Side-chain substitutions in an antibody Fv against an AlpA family regulator

The starting design is an antibody Fv set against helices and loops of an AlpA family transcriptional regulator from Rhodobacterales. All structures and outcomes here are computed predictions, untested by experiment.

Target: MSAARPSLAAGERTAAAMLDLPVTAFRRLVSMGALPQACRIGEFERWRIDDLRAILDGTAALPNEDFEI

Starting design: VH: EVQLVQSGAEVKKPGASVKVSCKASGYTFTFYIVHWVRQAPGQGLEWIGGINPLFGTTKYRQKFQGRVTMTADTSTSTVYMELSSLRSEDTAVYYCARLHFLIEDPTVVAMTDVWGQGTLVTVSS VL: DVQVTQSPSSLSASVGDRVTITCRSSQSLDDPDVFSDLSWYLHKPGKAPQLLIYEVSNRFSGVPDRFSGSGSGTDFTLTISSLQPEDFATYYCMQKVGLTLTFGQGTKVEIK

Predicted starting complex, target first:
Amino acid sequence: MSAARPSLAAGERTAAAMLDLPVTAFRRLVSMGALPQACRIGEFERWRIDDLRAILDGTAALPNEDFEI
Amino acid sequence: EVQLVQSGAEVKKPGASVKVSCKASGYTFTFYIVHWVRQAPGQGLEWIGGINPLFGTTKYRQKFQGRVTMTADTSTSTVYMELSSLRSEDTAVYYCARLHFLIEDPTVVAMTDVWGQGTLVTVSS
Amino acid sequence: DVQVTQSPSSLSASVGDRVTITCRSSQSLDDPDVFSDLSWYLHKPGKAPQLLIYEVSNRFSGVPDRFSGSGSGTDFTLTISSLQPEDFATYYCMQKVGLTLTFGQGTKVEIK
């Protein structure tokens, strides 16, 4: 496999950006359980790319945008 | 249209367990957290815990930690709450409720907008 | 842990009265990294709780404009400007902090 293989995990800023969310909204969604907690690797927090894909596939409880009712 | 339909009333003896179901319809099941709340006779509303159905992740009120288990079955769009080692003070109406989210940048707004009809669990000798 | 205290625990009122219920939280809604919200519910015997107010002051869909919420920090108020016959119920405030929900003790509004 080449050295350019995509990561298995992302840091907070990257994970939020991959979901097209402000970091503050991302943090709040994590705090309320709508997004999974990070895995800890030493002092680093990382989100599994597979979990982020599950959200984008429409199988997760992630609001994509405001919907007025 | 959007509904949470709970299983029927249960009568249990002290020391037994009860498992209440909450079947969701009219929305994408895995998009929303489900909370469980109960009301004992003469008491106020009491939060038990919540579950994210997509990941199976849970949070329980400390008082119930060790006695409650919440699970979700995405194939049937159903959440379950099991309470073990029942006592008379566990007699209550148990509700499930859906947590709906809205993103209003920079903040998130959430509301428990849909509730199940309630399930009476009676624990008696 | 968050504690939420309502006042009064009960009150008697007549149709047409203005009713005010207060809610005090042990924790301010001010951590930018933790979701936090305060909401109000109506609960009648034999029925599921009904959402009235979310995010302190926003009326939920279909809730009459006689219901209003206000407050900030740790002190919050639900006001019913002109009590109607269908408004005799128990009212709860509820604070959300992260995944955790905390209800106040409830305020029973009874017919005088």

Numbering is sequential along each chain. Heavy-chain Phe55 rests on target Pro36, Asp51 and Ile55, while heavy-chain Phe101 and light-chain Phe35 and Leu99 gather around target Met32. Heavy-chain Asn52 hydrogen-bonds to the target backbone at Gly33 and Ala34, and light-chain Asp33 forms a salt bridge with target Arg27.

Heavy-chain Phe31Arg replaces a ring lying against target Gly58 and Thr59. Carrying it, the modelled complex appears less stable than the starting design, which remains the running best. The arginine cannot be placed reliably, so contacts offer no explanation.

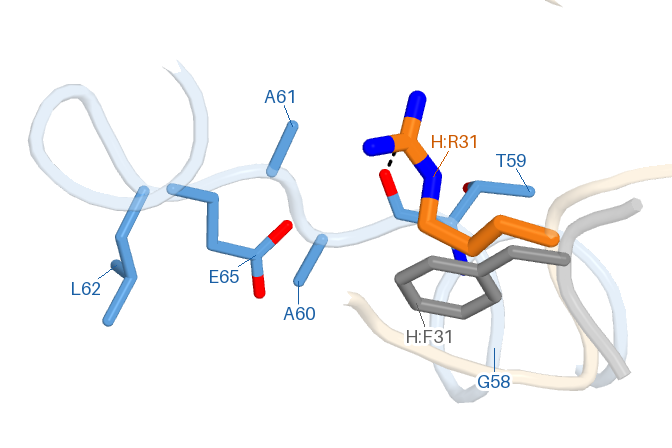
Heavy-chain Phe31Arg, with the old side chain gray, the new one orange, and target residues including Gly58 and Thr59 blue. Only one of the repeated predictions is pictured each time, with dashes for its possible hydrogen bonds; some don't hold up in repeat predictions, and the text doesn't count them.

Heavy-chain Tyr32Phe removes a hydroxyl from a residue with no lasting target contact. The predicted outcome for binding is no change. Phenylalanine is equally unengaged, and tyrosine stays.

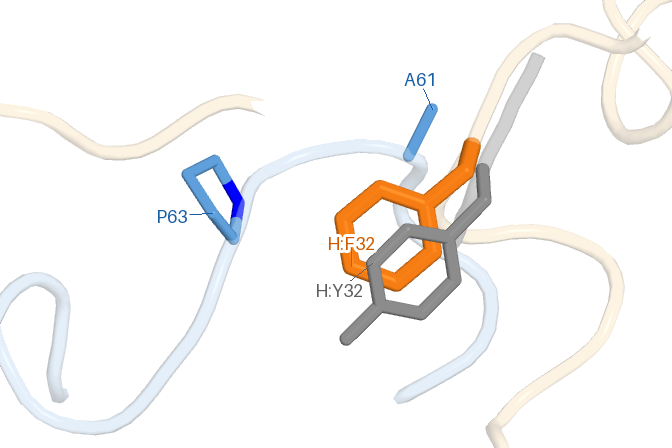
Heavy-chain Tyr32Phe with target Ala61 and Pro63.

Light-chain Leu99Gln alters a CDR-L3 residue that touches target Met32 and shares a backbone hydrogen bond with target Ser31. The variant looks like a better binder in the prediction and becomes the running best. Glutamine keeps both contacts and adds target Gly33, probably through its longer reach.

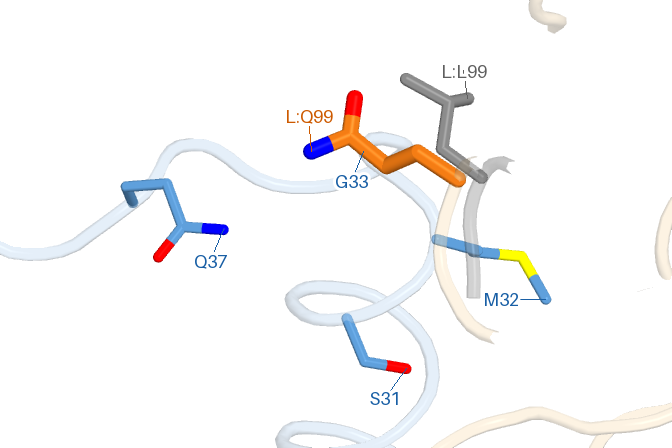
Light-chain Leu99Gln with target Ser31, Met32 and Gly33.

Heavy-chain Phe31Arg is tried on this new background, where the ring touches target Thr59. Against the running best, the predicted advantage goes to the variant, which is kept. Arginine lies against Thr59 and hydrogen-bonds to its backbone, which a phenyl ring cannot do. That bond may explain the gain, though the earlier result suggests it depends on context.

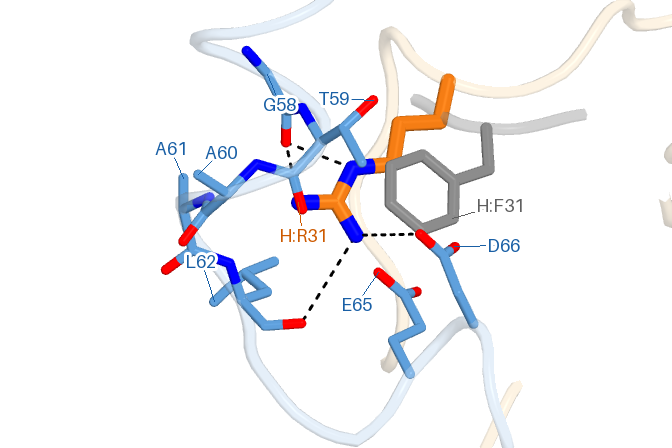
Heavy-chain Phe31Arg with target Thr59, Glu65 and Asp66.

Heavy-chain Thr107Val changes a CDR-H3 residue that hydrogen-bonds to target Arg28. The variant is predicted to bind about as well and is not adopted. Valine, similar in shape but lacking the hydroxyl, makes no persistent contact, suggesting that the bond contributes little.

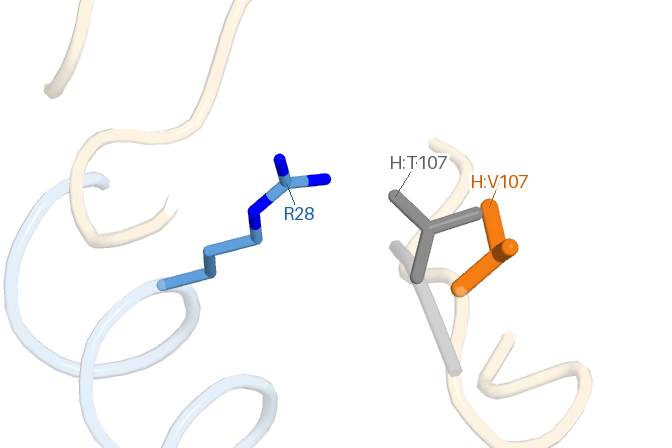
Heavy-chain Thr107Val with target Arg28.

Heavy-chain Phe101Tyr adds a hydroxyl to a CDR-H3 ring seated on target Leu29, Met32 and Ala34. With it in place, computed binding is stronger, and it is carried forward. Tyrosine retains Met32 and Ala34, loses Leu29 and shows no new hydrogen bond, so the contacts leave the gain unexplained.

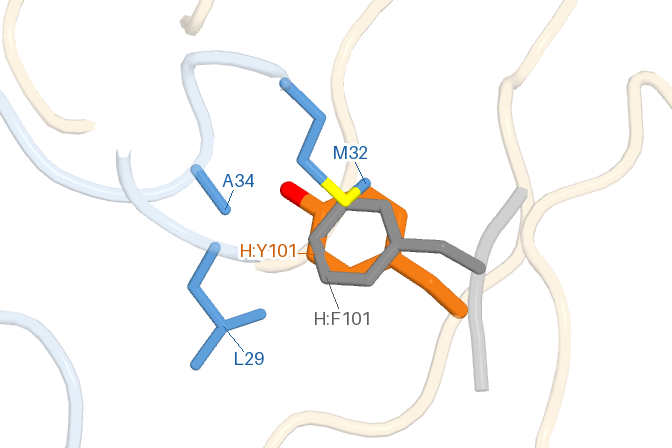
Heavy-chain Phe101Tyr with target Leu29, Met32 and Ala34.

Light-chain Gly98Glu adds a charged side chain where CDR-L3 grazes target Ser31 and Met32. The modelled complex appears less stable than the running best, so glycine stays. Glutamate hydrogen-bonds to Ser31, but the binder shifts and light-chain Gln99 loses its backbone bond to that residue. This disruption may outweigh the gains, which include a salt bridge from heavy-chain Arg31 to target Glu65.

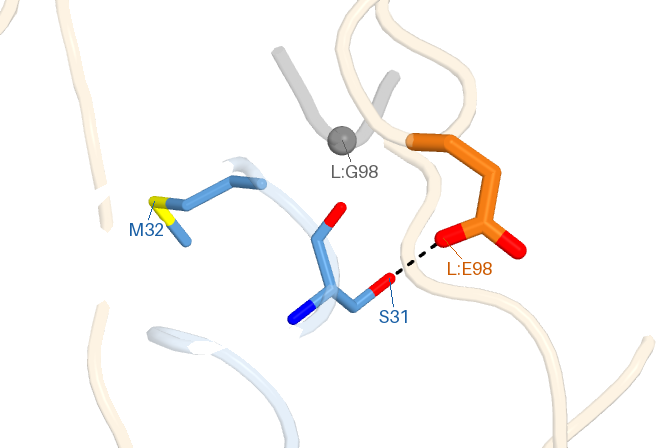
Light-chain Gly98Glu with target Ser31 and Met32.

Heavy-chain Ala110Glu replaces a CDR-H3 methyl group resting on target Met32. The predicted outcome is a decline in binding, and alanine is retained. Glutamate finds no stable partner, the binder moves, and heavy-chain Tyr101 leaves target Ala34. A longer, charged side chain probably fits poorly beside the nonpolar methionine.

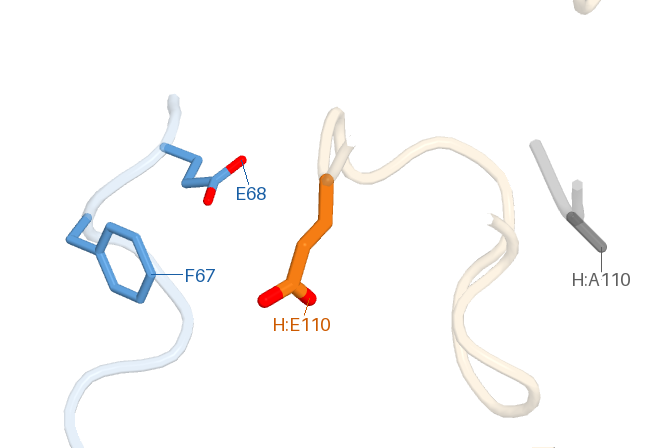
Heavy-chain Ala110Glu with target Phe67 and Glu68, the old binder overlaid on the new pose.

Heavy-chain Val109Ala trims a neighbouring residue that has no consistent target contact. In the prediction, the variant looks neither better nor worse and is set aside. Alanine likewise stays clear of the target.

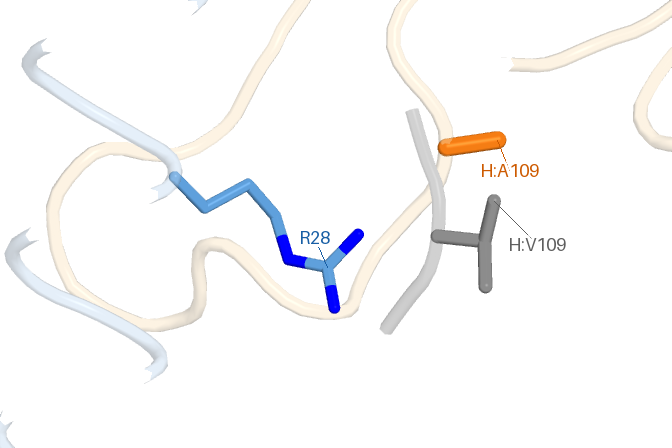
Heavy-chain Val109Ala with target Arg28.

Heavy-chain Ala110Trp puts a large ring where alanine meets target Met32. The predicted advantage goes to the running best. Tryptophan still touches Met32, and heavy-chain Leu99 joins it, so lost contact is not the explanation. The bulk may be hard to accommodate.

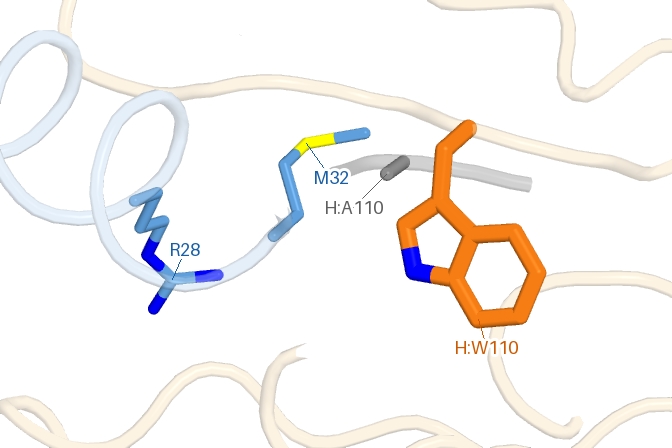
Heavy-chain Ala110Trp with target Arg28 and Met32.

Heavy-chain Ala110Phe places a phenyl ring at the same contact with target Met32. The variant is predicted to bind worse and is dropped. Phenylalanine reaches target Arg28, Leu29 and Met32, but the binder shifts. Although other contacts form, heavy-chain Tyr101 loses target Met32 and heavy-chain Leu54 loses target Ala54. Glutamate, tryptophan and phenylalanine are all larger than alanine, which points to size as the shared problem.

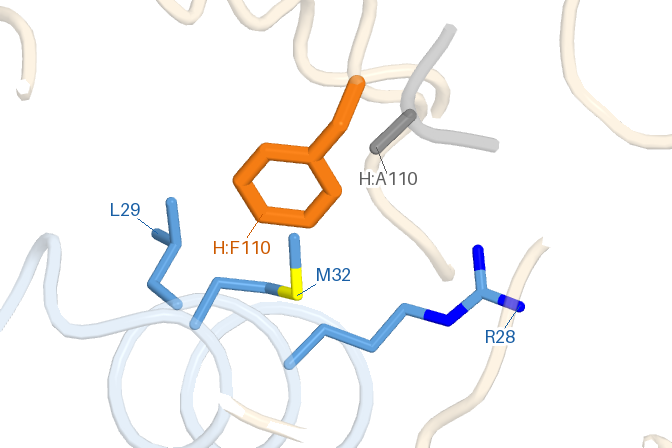
Heavy-chain Ala110Phe with target Arg28, Leu29 and Met32.

Light-chain Lys96Gln neutralizes a CDR-L3 residue with no sustained target contact. With it in place, predicted binding is stronger, giving a new running best. Glutamine only brushes target Met32, while heavy-chain Ile103 gains target Ala34 and heavy-chain Arg31 ceases to rest on target Thr59. Removing a charge near a nonpolar patch may make that surface easier to bury.

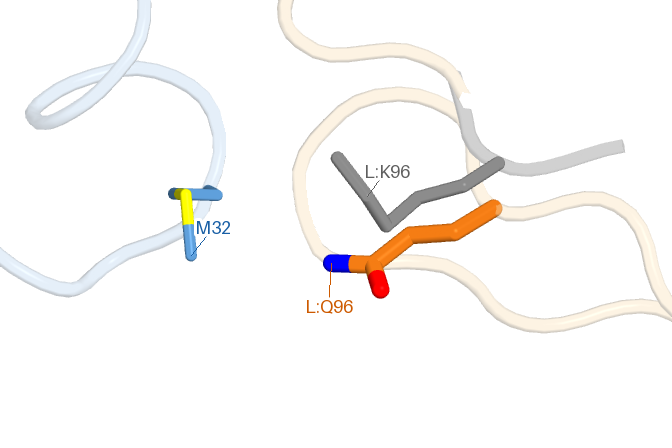
Light-chain Lys96Gln with target Met32.

Heavy-chain Tyr27Leu replaces a CDR-H1 ring that does not steadily engage the target. The modelled complex appears less stable, so tyrosine stays. Leucine is also unengaged, yet the pose changes, and heavy-chain Ile103, Pro106 and Val108 lose target Ala34, Pro22 and Arg28 respectively, while other contacts form. The tyrosine may support the binding loops indirectly.

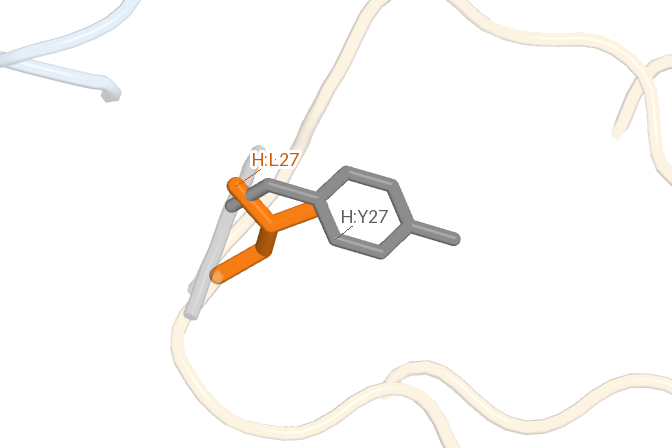
Heavy-chain Tyr27Leu, the old binder overlaid on the new pose, with no target residue close enough to draw.

Heavy-chain Phe55Asn exchanges the CDR-H2 ring on target Pro36, Asp51 and Ile55 for a small amide. The predicted outcome is a large decline in binding, and phenylalanine is retained. Asparagine holds none of these contacts, and heavy-chain Leu54 loses target Ala54. It probably lacks the nonpolar surface needed to cover the proline and isoleucine.

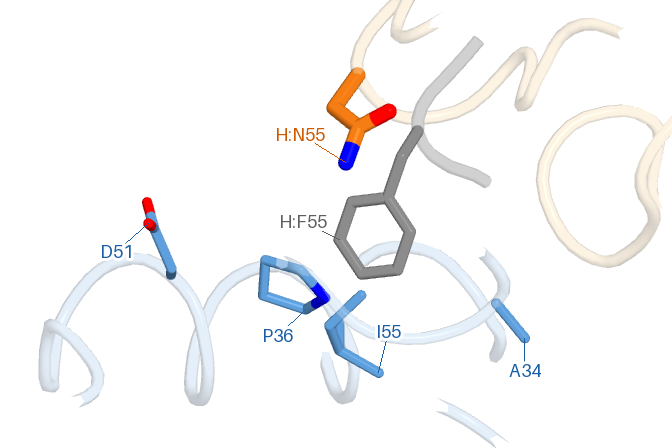
Heavy-chain Phe55Asn with target Pro36, Asp51 and Ile55.

Light-chain Gly98Ala adds a methyl where glycine skims target Ser31 and Met32. As modelled, the variant looks like neither a better nor a worse binder and is not kept. Alanine settles against Ser31, suggesting room for a methyl where glutamate is disruptive.

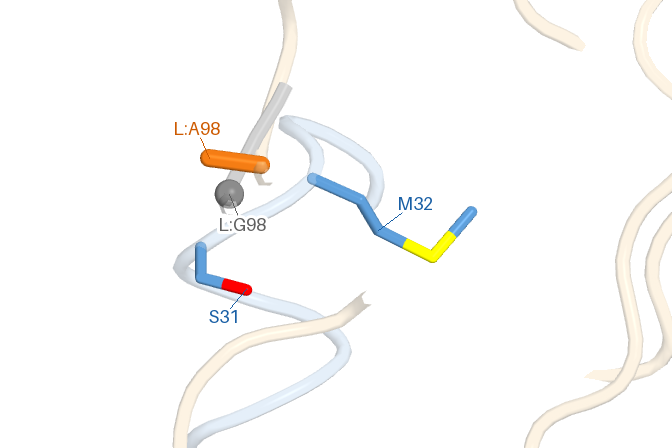
Light-chain Gly98Ala with target Ser31 and Met32.

Light-chain Pro32Trp enlarges a CDR-L1 residue in glancing contact with target Thr24 and Arg28. The predicted comparison with the running best is a tie, and proline stays. Tryptophan merely grazes Arg28, so its extra surface apparently goes unused.

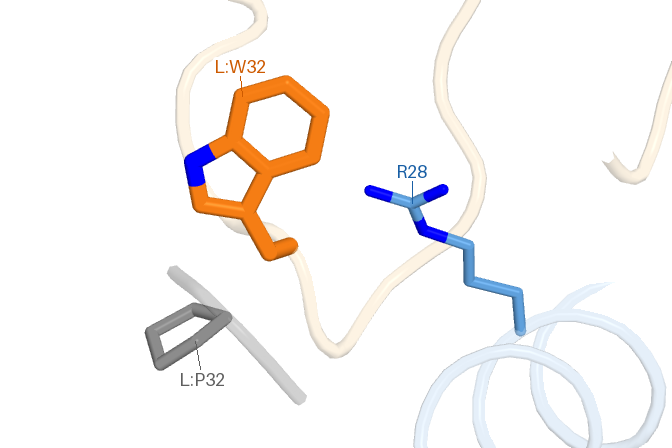
Light-chain Pro32Trp with target Arg28.

Light-chain Asp31Arg reverses a charge in marginal contact with target Arg28. The variant is expected to bind about as well and is not adopted. The new residue hydrogen-bonds to Arg28 through its own backbone, so side-chain charge seems to matter little here.

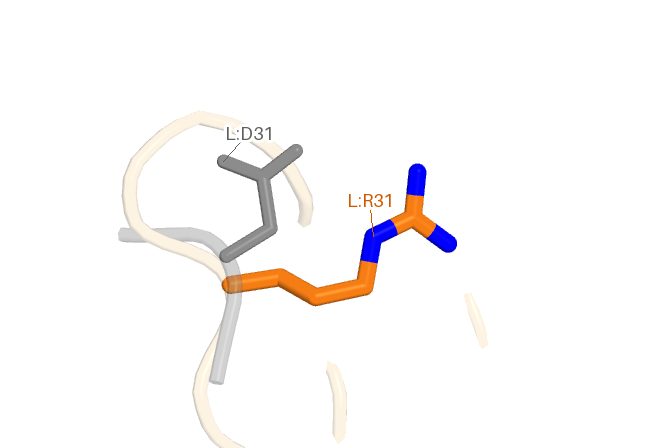
Light-chain Asp31Arg, with no target residue close enough to draw.

Heavy-chain Thr30Leu changes a CDR-H1 residue without a regular target contact. With it in place, computed binding is about the same, and the running best stands. Leucine brushes target Gly58 and Thr59, probably too lightly to matter.

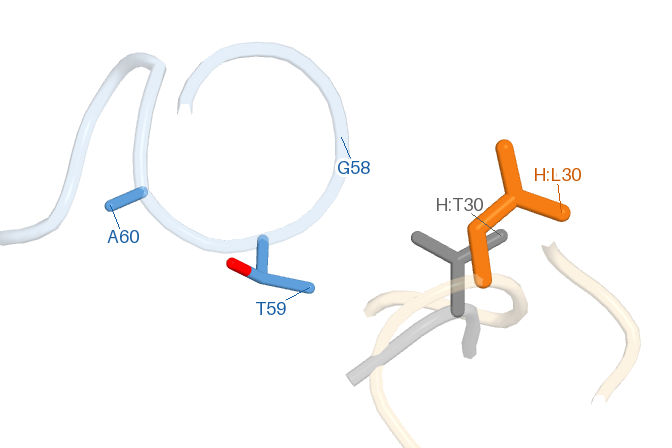
Heavy-chain Thr30Leu with target Gly58, Thr59 and Ala60.

The best design overall carries heavy-chain Phe31Arg and Phe101Tyr with light-chain Lys96Gln and Leu99Gln. It is predicted to bind far better than the start, with a confidently modelled interface.

Final design: VH: EVQLVQSGAEVKKPGASVKVSCKASGYTFTRYIVHWVRQAPGQGLEWIGGINPLFGTTKYRQKFQGRVTMTADTSTSTVYMELSSLRSEDTAVYYCARLHYLIEDPTVVAMTDVWGQGTLVTVSS VL: DVQVTQSPSSLSASVGDRVTITCRSSQSLDDPDVFSDLSWYLHKPGKAPQLLIYEVSNRFSGVPDRFSGSGSGTDFTLTISSLQPEDFATYYCMQQVGQTLTFGQGTKVEIK

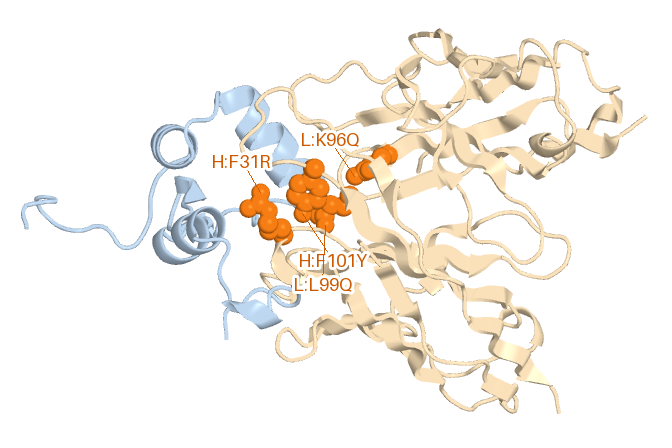
The final complex, with the target pale blue, the binder pale orange and the side chains that differ from the start as orange spheres.

The predictions favor nonpolar cover over two parts of this target. Target Pro36 and Ile55 call for a hydrophobic side chain such as heavy-chain Phe55. Target Met32 suits the rings of heavy-chain Tyr101 and light-chain Phe35, with small heavy-chain Ala110 and neutral light-chain Gln96 and Gln99 nearby. Heavy-chain Ile103 and Val108 extend this cover over target Leu29. The polar anchors join light-chain Gln99 to the backbone of target Ser31, heavy-chain Asn52 to the backbone of target Gly33, and light-chain Asp33 to target Arg27. Heavy-chain Arg31 is favored once light-chain Gln99 is present, although its contacts do not persist in the final model.

The predictions disfavor a small polar residue at heavy-chain position 55, larger side chains at heavy-chain position 110, glutamate at light-chain position 98 and leucine in place of heavy-chain Tyr27. They favor preserving the pose, since every variant seen to shift it fares worse despite making new contacts.